User: My target is a universal stress protein from Lactobacillales, and my binder is a 64-residue minibinder.

Target: MTSRYENILVAVDGSKNAEKAFVEAVELSKEHQAHLYVAYVVNEIEMTHSAYAYSKLLAEEEAHVEKVLLEKVAHAKQEGVNEVTPLSQIGNVKKVLTETIPEAYPLDLLIVGATGKGAIQRAVVGSTASYVVNHAPCNVLVVK

Starting binder: MIRIGEYDGYFHVQFTYRNPNRDQEYIVQIAFPLSEANKMTLSEVIREAEREAEELLARILARQ

Here is the predicted structure of the unmutated complex.
Amino acid sequence: MTSRYENILVAVDGSKNAEKAFVEAVELSKEHQAHLYVAYVVNEIEMTHSAYAYSKLLAEEEAHVEKVLLEKVAHAKQEGVNEVTPLSQIGNVKKVLTETIPEAYPLDLLIVGATGKGAIQRAVVGSTASYVVNHAPCNVLVVK
Amino acid sequence: MIRIGEYDGYFHVQFTYRNPNRDQEYIVQIAFPLSEANKMTLSEVIREAEREAEELLARILARQ
């Protein structure tokens, strides 16, 4: 009889801070015996030059995401997390993390890295993390 | 440091924690439905949020 946190979501994107967030999510999921959801959000590319180029880029990104998510699931299970669910979503990352996924799954905690792939240099907290801490319908942990 | 906000039916209390020994920083946001927060004083909401944030972080920081 313990835990406030039964359903934990962590967002990954290949950045260093997202990897730190994943490690924390695994440890918290073990400690709370939580169901861990690992989400990778594919940014919707609003390219205007070529529908063919857009579809090729999307397909390559989806293949990369599948590989990453399979590796994360295997890692979490090896560490002792009993239930791990990979989630691949296409769309606006801010909306997916604060609306789409929380509407589909009963989340108690959302874990994100402080910065993502595109804004590592100078931001203390990236725009995605900043948005999430102000708009999520559940508790949030930002890892730096 | 405590920051307060609200969005789409939720009241948010945010805490920033630093671990100077590990050069790590965490932001914890505790969310309350406004229907729940409106039954409490501001002081009560902040106190409860602080308790929840400390509980979440206790295990993380103990792994030093």

Where does the binder sit?

Model: Its third strand pairs with the target's C-terminal strand, N139 to K144. Its first two strands reach target V133 to P137, and its second helix faces the target helix carrying E24, L28 and E31. All structures and changes in binding here come from computation, not measurement.

User: Binder Q29 touches target V133 and V140 and hydrogen-bonds to the C138 backbone. Does Q29V improve complementarity at the interface?

Model: Yes, predicted binding improves. Valine keeps both packing contacts and the backbone pairing with target V140, although the C138 bond goes, as does one between binder Q14 and target N134. A strand-favoring, nonpolar side chain probably suits this valine patch. Q29V enters the parent sequence, the best design so far, on which the next is built.

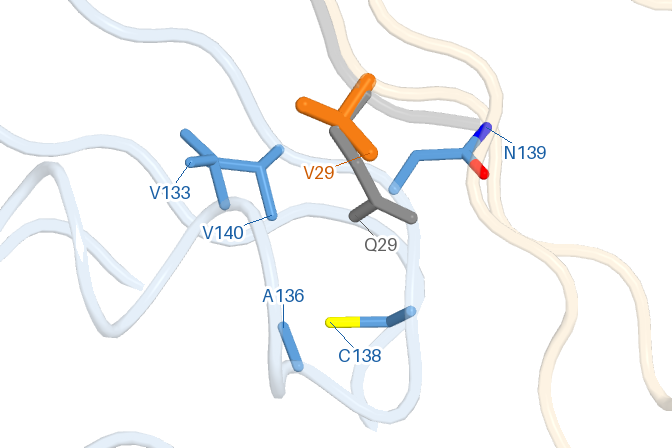
Q29V near target V133, C138 and V140, with the old side chain gray, the new one orange and target residues blue. Each close-up shows one of several predicted models, with close polar atoms joined by dashes; the text counts only contacts that most of the models share.

User: Binder Q24, in a loop, has no lasting target contact. Is Q24M likely to make the binder stickier?

Model: No, predicted binding is about unchanged. Methionine only grazes target K144, probably burying too little surface to matter. The parent sequence stays.

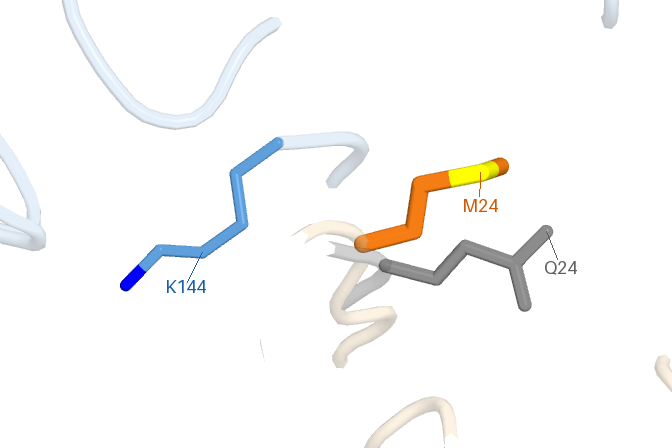
Q24M beside target K144.

User: Binder V28, on the third strand, just brushes target V140 and L141. If V28Y were made, would binding suffer?

Model: Yes, it is predicted to suffer badly, so valine stays. Tyrosine lies against target N139, V140 and L141 and hydrogen-bonds to Y5 and N139. These added contacts don't explain the loss, though the ring may crowd the paired strands.

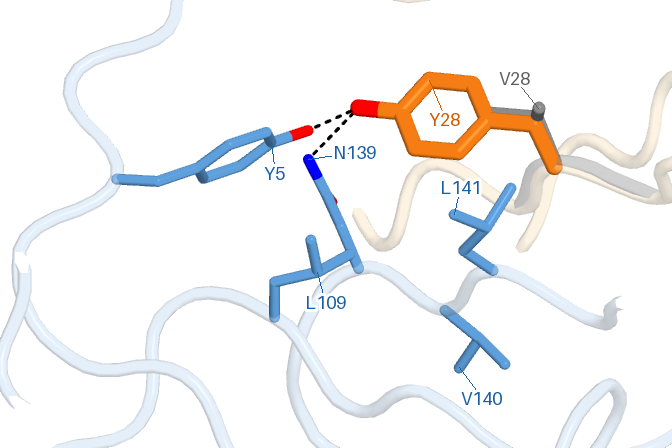
V28Y among target Y5, N139, V140 and L141.

User: Binder Y26 hydrogen-bonds to target E24 and touches L141 and V143, while binder V29 meets target V133 and V140. Do Y26W and V29T together improve complementarity?

Model: No, modelled binding worsens sharply, and neither is kept. Tryptophan touches target E24 and L141 but loses the hydrogen bond and V143. Threonine keeps its backbone pairing but stops packing against target V140. Extra bulk or extra polarity could be responsible; this design doesn't separate them.

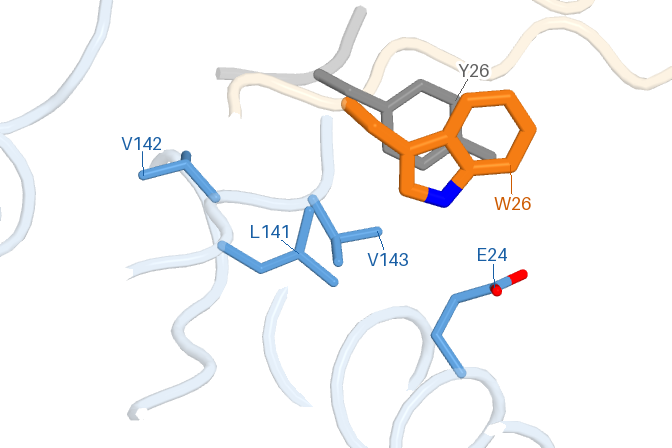
Y26W near target E24, L141 and V143.

User: Is Y26L, replacing that same tyrosine beside target E24, L141 and V143, likely to make the binder stickier?

Model: Yes, it is predicted to be stickier. Leucine still covers target L141 and V143. The tyrosine's hydrogen bond disappears, but target E24 gains a salt bridge with binder R22 and a hydrogen bond with binder Q24. The smaller side chain may fit the hydrophobic patch while letting the loop approach. Y26L joins the parent sequence.

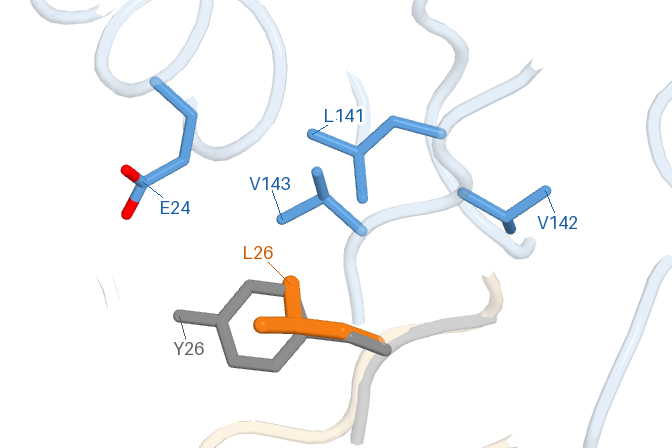
Y26L near target E24, L141 and V143.

User: Binder Y10, on the second strand, rests on target P137. Would binding suffer with Y10L?

Model: No, it is expected to hold steady. Leucine also rests on that proline, suggesting the contact needs no aromatic ring. The parent sequence keeps tyrosine.

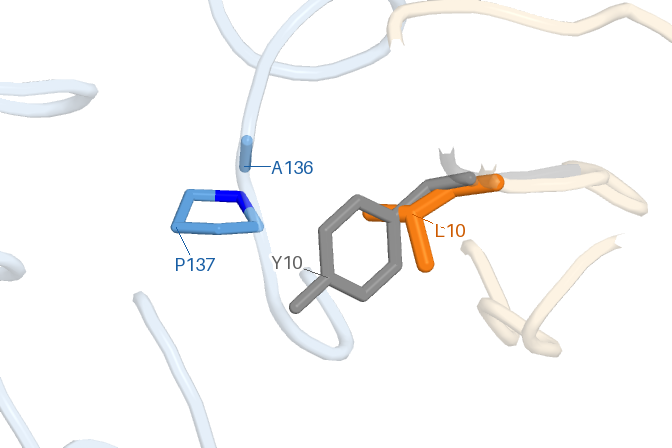
Y10L beside target A136 and P137.

User: Binder H12, also on the second strand, touches target H135 and hydrogen-bonds to the A136 backbone. Binder E25, on the third, has backbone pairing and a salt bridge with target K144. Do H12R and E25D improve the fit?

Model: No, computed binding worsens, and both are dropped. Arginine keeps histidine's contacts and adds a bond to the target N134 backbone. Aspartate keeps the pairing but loses the salt bridge. Its shorter reach or the cost of ordering a flexible arginine might matter, but neither mutation is isolated.

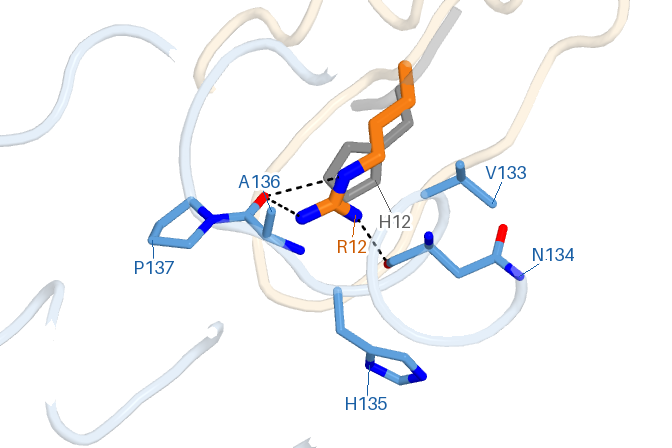
H12R near target N134, H135 and A136.

User: Binder E52, on the second helix, only skims target M1, S3 and N139. Is E52D likely to make the binder stickier?

Model: No, predicted affinity stays about level, so glutamate remains. Aspartate forms a salt bridge with target R4, but such a pair may earn little if water competes for both charges.

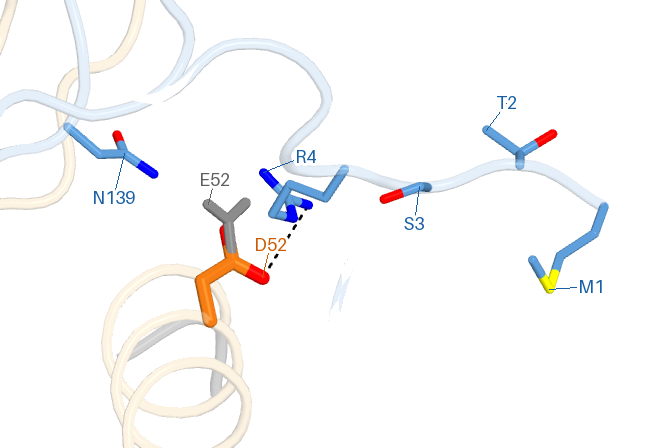
E52D near target M1, S3, R4 and N139.

User: Binder I27, on the third strand, packs against target V142 and pairs with its backbone. If I27F were made, would binding suffer?

Model: Yes, modelled binding suffers, so isoleucine stays. Phenylalanine preserves both interactions and also reaches target V125, so the contacts offer no explanation. The strand may prefer a compact, beta-branched residue here.

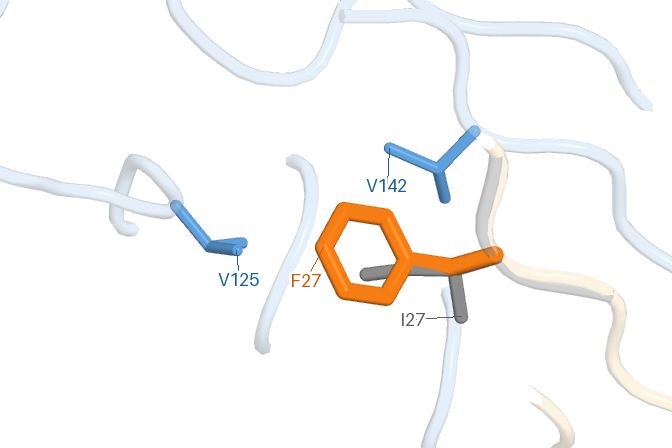
I27F beside target V125 and V142.

User: Binder Q24 now hydrogen-bonds to target E24. Does Q24V improve complementarity?

Model: No, predicted binding becomes much worse. Valine merely grazes target K144, and target E24 loses both that hydrogen bond and its salt bridge with binder R22. Glutamine probably supports a polar network that was absent when Q24M proved neutral. It stays.

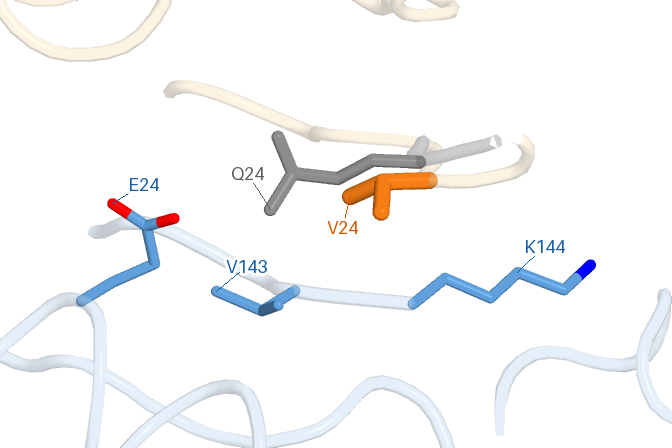
Q24V near target E24, V143 and K144.

User: Q24A replaces the same partner of target E24, and E48F replaces a second-helix residue touching target M1. Is the pair likely to make the binder stickier?

Model: No, it is predicted to be far less sticky, and neither is kept. Alanine scarcely reaches target K144, phenylalanine finds no stable partner, and both loop links to target E24 vanish again. That echoes Q24V, although E48F may contribute.

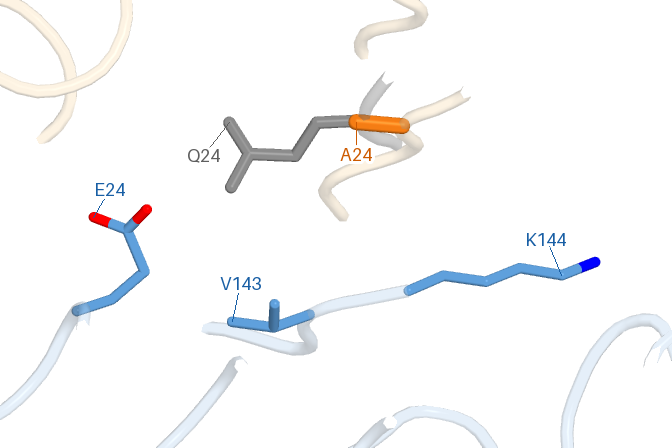
Q24A near target E24, V143 and K144.

User: Binder H12 contacts target H135 and A136, and binder I30, on the third strand, leans on target N139. Would binding suffer with H12S and I30H?

Model: Yes, computed binding suffers greatly, so both are dropped. Serine makes no lasting contact, while the new histidine touches and hydrogen-bonds to target N139. Binder Q24, L26 and L56 also lose their respective contacts with target E24, L141 and Y5. The binder may shift as a whole, and either mutation could cause that.

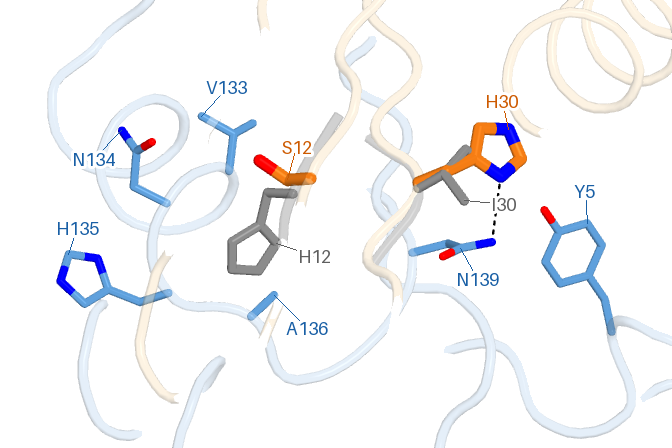
H12S and I30H near target H135, A136 and N139.

User: Binder I60, on the second helix, sits against target L28. Does I60L improve complementarity?

Model: No, predicted binding falls steeply, so isoleucine remains. Leucine loses target L28 and only brushes E24. Since the two side chains are isomers, shape probably matters here more than hydrophobicity alone.

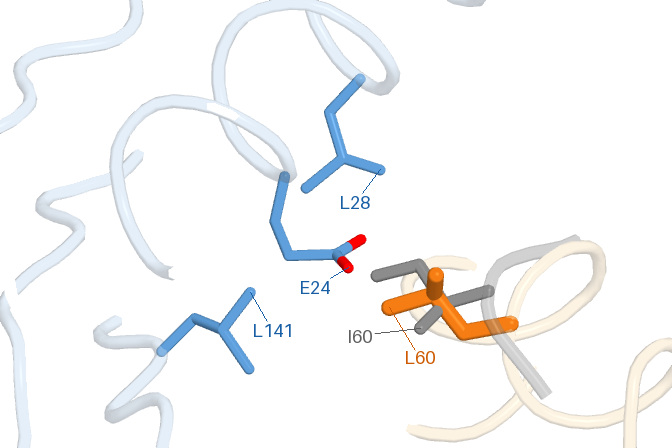
I60L near target E24, L28 and L141.

User: Back at binder E52, with its faint contacts to target M1, S3 and N139, is E52N likely to be stickier?

Model: No, binding is expected to stay much the same. Asparagine hydrogen-bonds to target R4. Taken with E52D, this suggests that neither charge nor exact length is critical here. The parent sequence is unchanged.

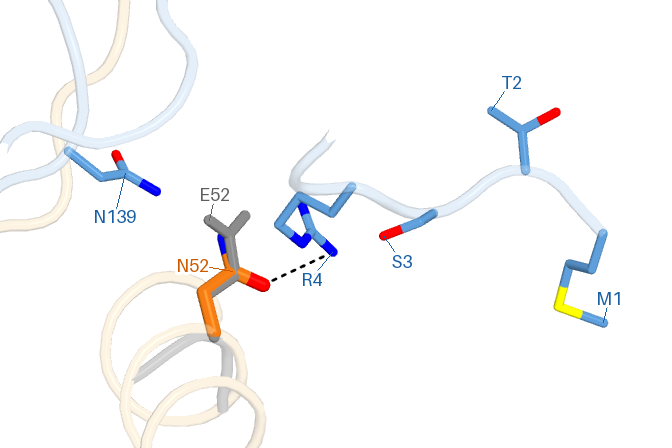
E52N near target M1, S3, R4 and N139.

User: Binder A31, on the third strand, touches target C138 and bonds through its backbone to N139. Binder R59, on the second helix, forms a salt bridge with target E31. If A31V and R59S were made, would binding suffer?

Model: No, predicted binding actually improves. Valine keeps alanine's contacts and adds target P137, while serine replaces the salt bridge with a hydrogen bond to target E31. Extra nonpolar packing is a plausible reason, but neither mutation can be credited alone. Both join the parent sequence.

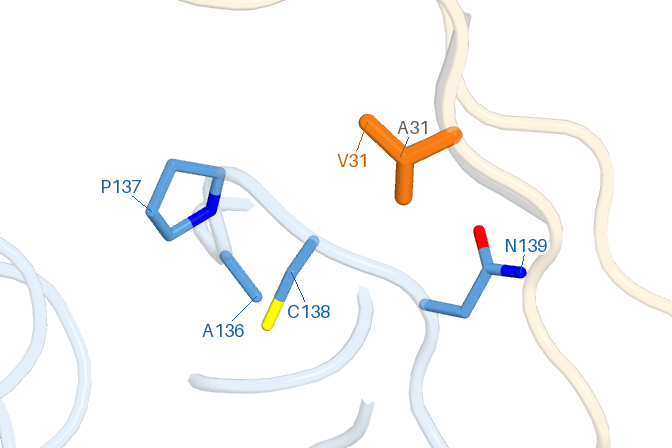
A31V beside target P137, C138 and N139.

User: Binder L26 covers target L141 and V143. Does L26M improve the fit?

Model: No, modelled binding worsens, so leucine stays. Methionine keeps target L141 but loses V143, and binder R22 and Q24 let go of target E24. Leucine's compact branching seems to cover the patch and accommodate the loop better than a flexible chain or a ring.

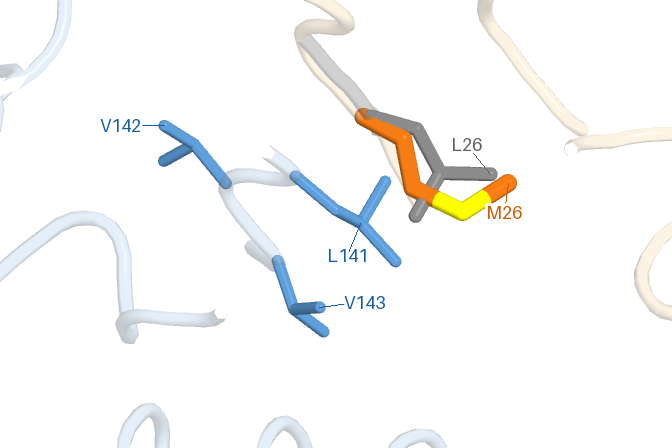
L26M beside target L141, V142 and V143.

User: Binder Y10 still rests on target P137. Is Y10I likely to make the binder stickier?

Model: No, predicted binding is about the same, and tyrosine remains. Isoleucine keeps the proline contact, as leucine does, so several hydrophobic shapes apparently serve.

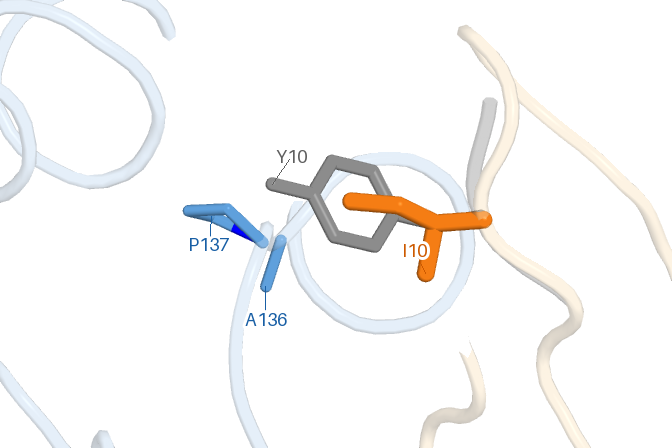
Y10I beside target A136 and P137.

User: Binder E25 has packing, backbone pairing and a salt bridge with target K144. Would binding suffer with E25K?

Model: No, it is computed to hold steady, and the parent sequence stays. Lysine retains only the backbone pairing, which suggests the salt bridge is dispensable. Losing that bridge is therefore unlikely to explain the H12R and E25D result by itself.

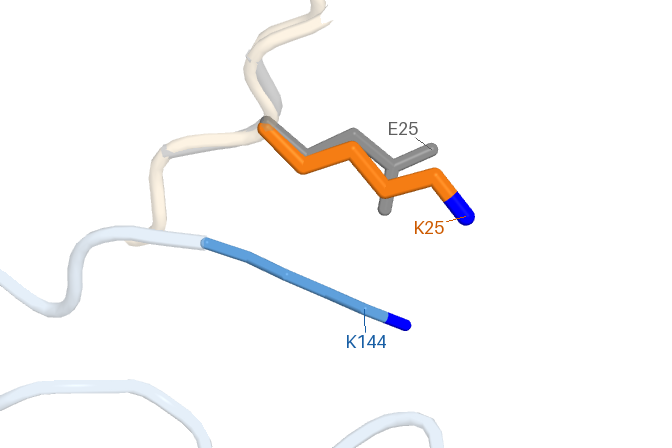
E25K beside target K144.

User: Which design comes out best overall?

Model: The one carrying Q29V, Y26L, A31V and R59S. It is predicted to bind far better than the start, with a confidently modelled interface.

Final binder: MIRIGEYDGYFHVQFTYRNPNRDQELIVVIVFPLSEANKMTLSEVIREAEREAEELLASILARQ

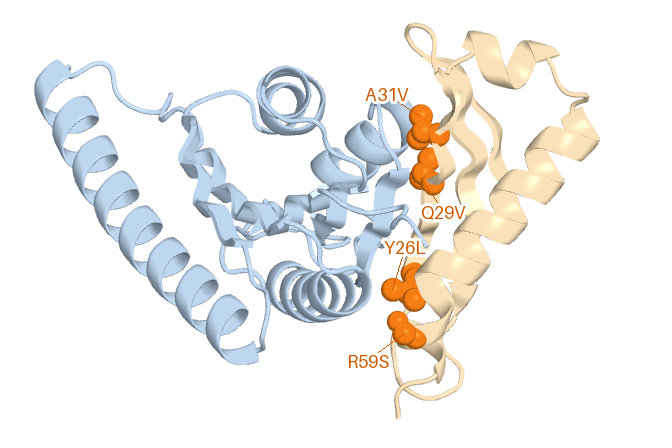
The whole final complex, with the target pale blue, the binder pale orange and the side chains changed by Y26L, Q29V, A31V and R59S as orange spheres.

User: What does this target want from a binder?

Model: The predictions favor a strand that pairs with the backbone of target V140, V142 and K144 and carries compact hydrophobic side chains. Binder L26 covers target L141 and V143, binder I27 meets target V142, and binder V29 meets target V133 and V140. Binder V31, over target P137 and C138, is favored in combination with binder S59.

Around that strand, they favor polar partners for target E24, supplied by binder R22 and Q24, and isoleucine at binder position 60 against target L28. Binder H12 seems worth keeping, though it changes only in double mutants. Binder position 10 accepts other hydrophobic residues, and positions 25 and 52 tolerate changes in charge.

The predictions argue against aromatic rings at binder positions 26 to 28, methionine at 26, leucine at 60, and replacing Q24 with a small nonpolar residue once it engages the target. Fit appears to matter more than added contacts, since a larger side chain can touch more of this target and still weaken predicted binding.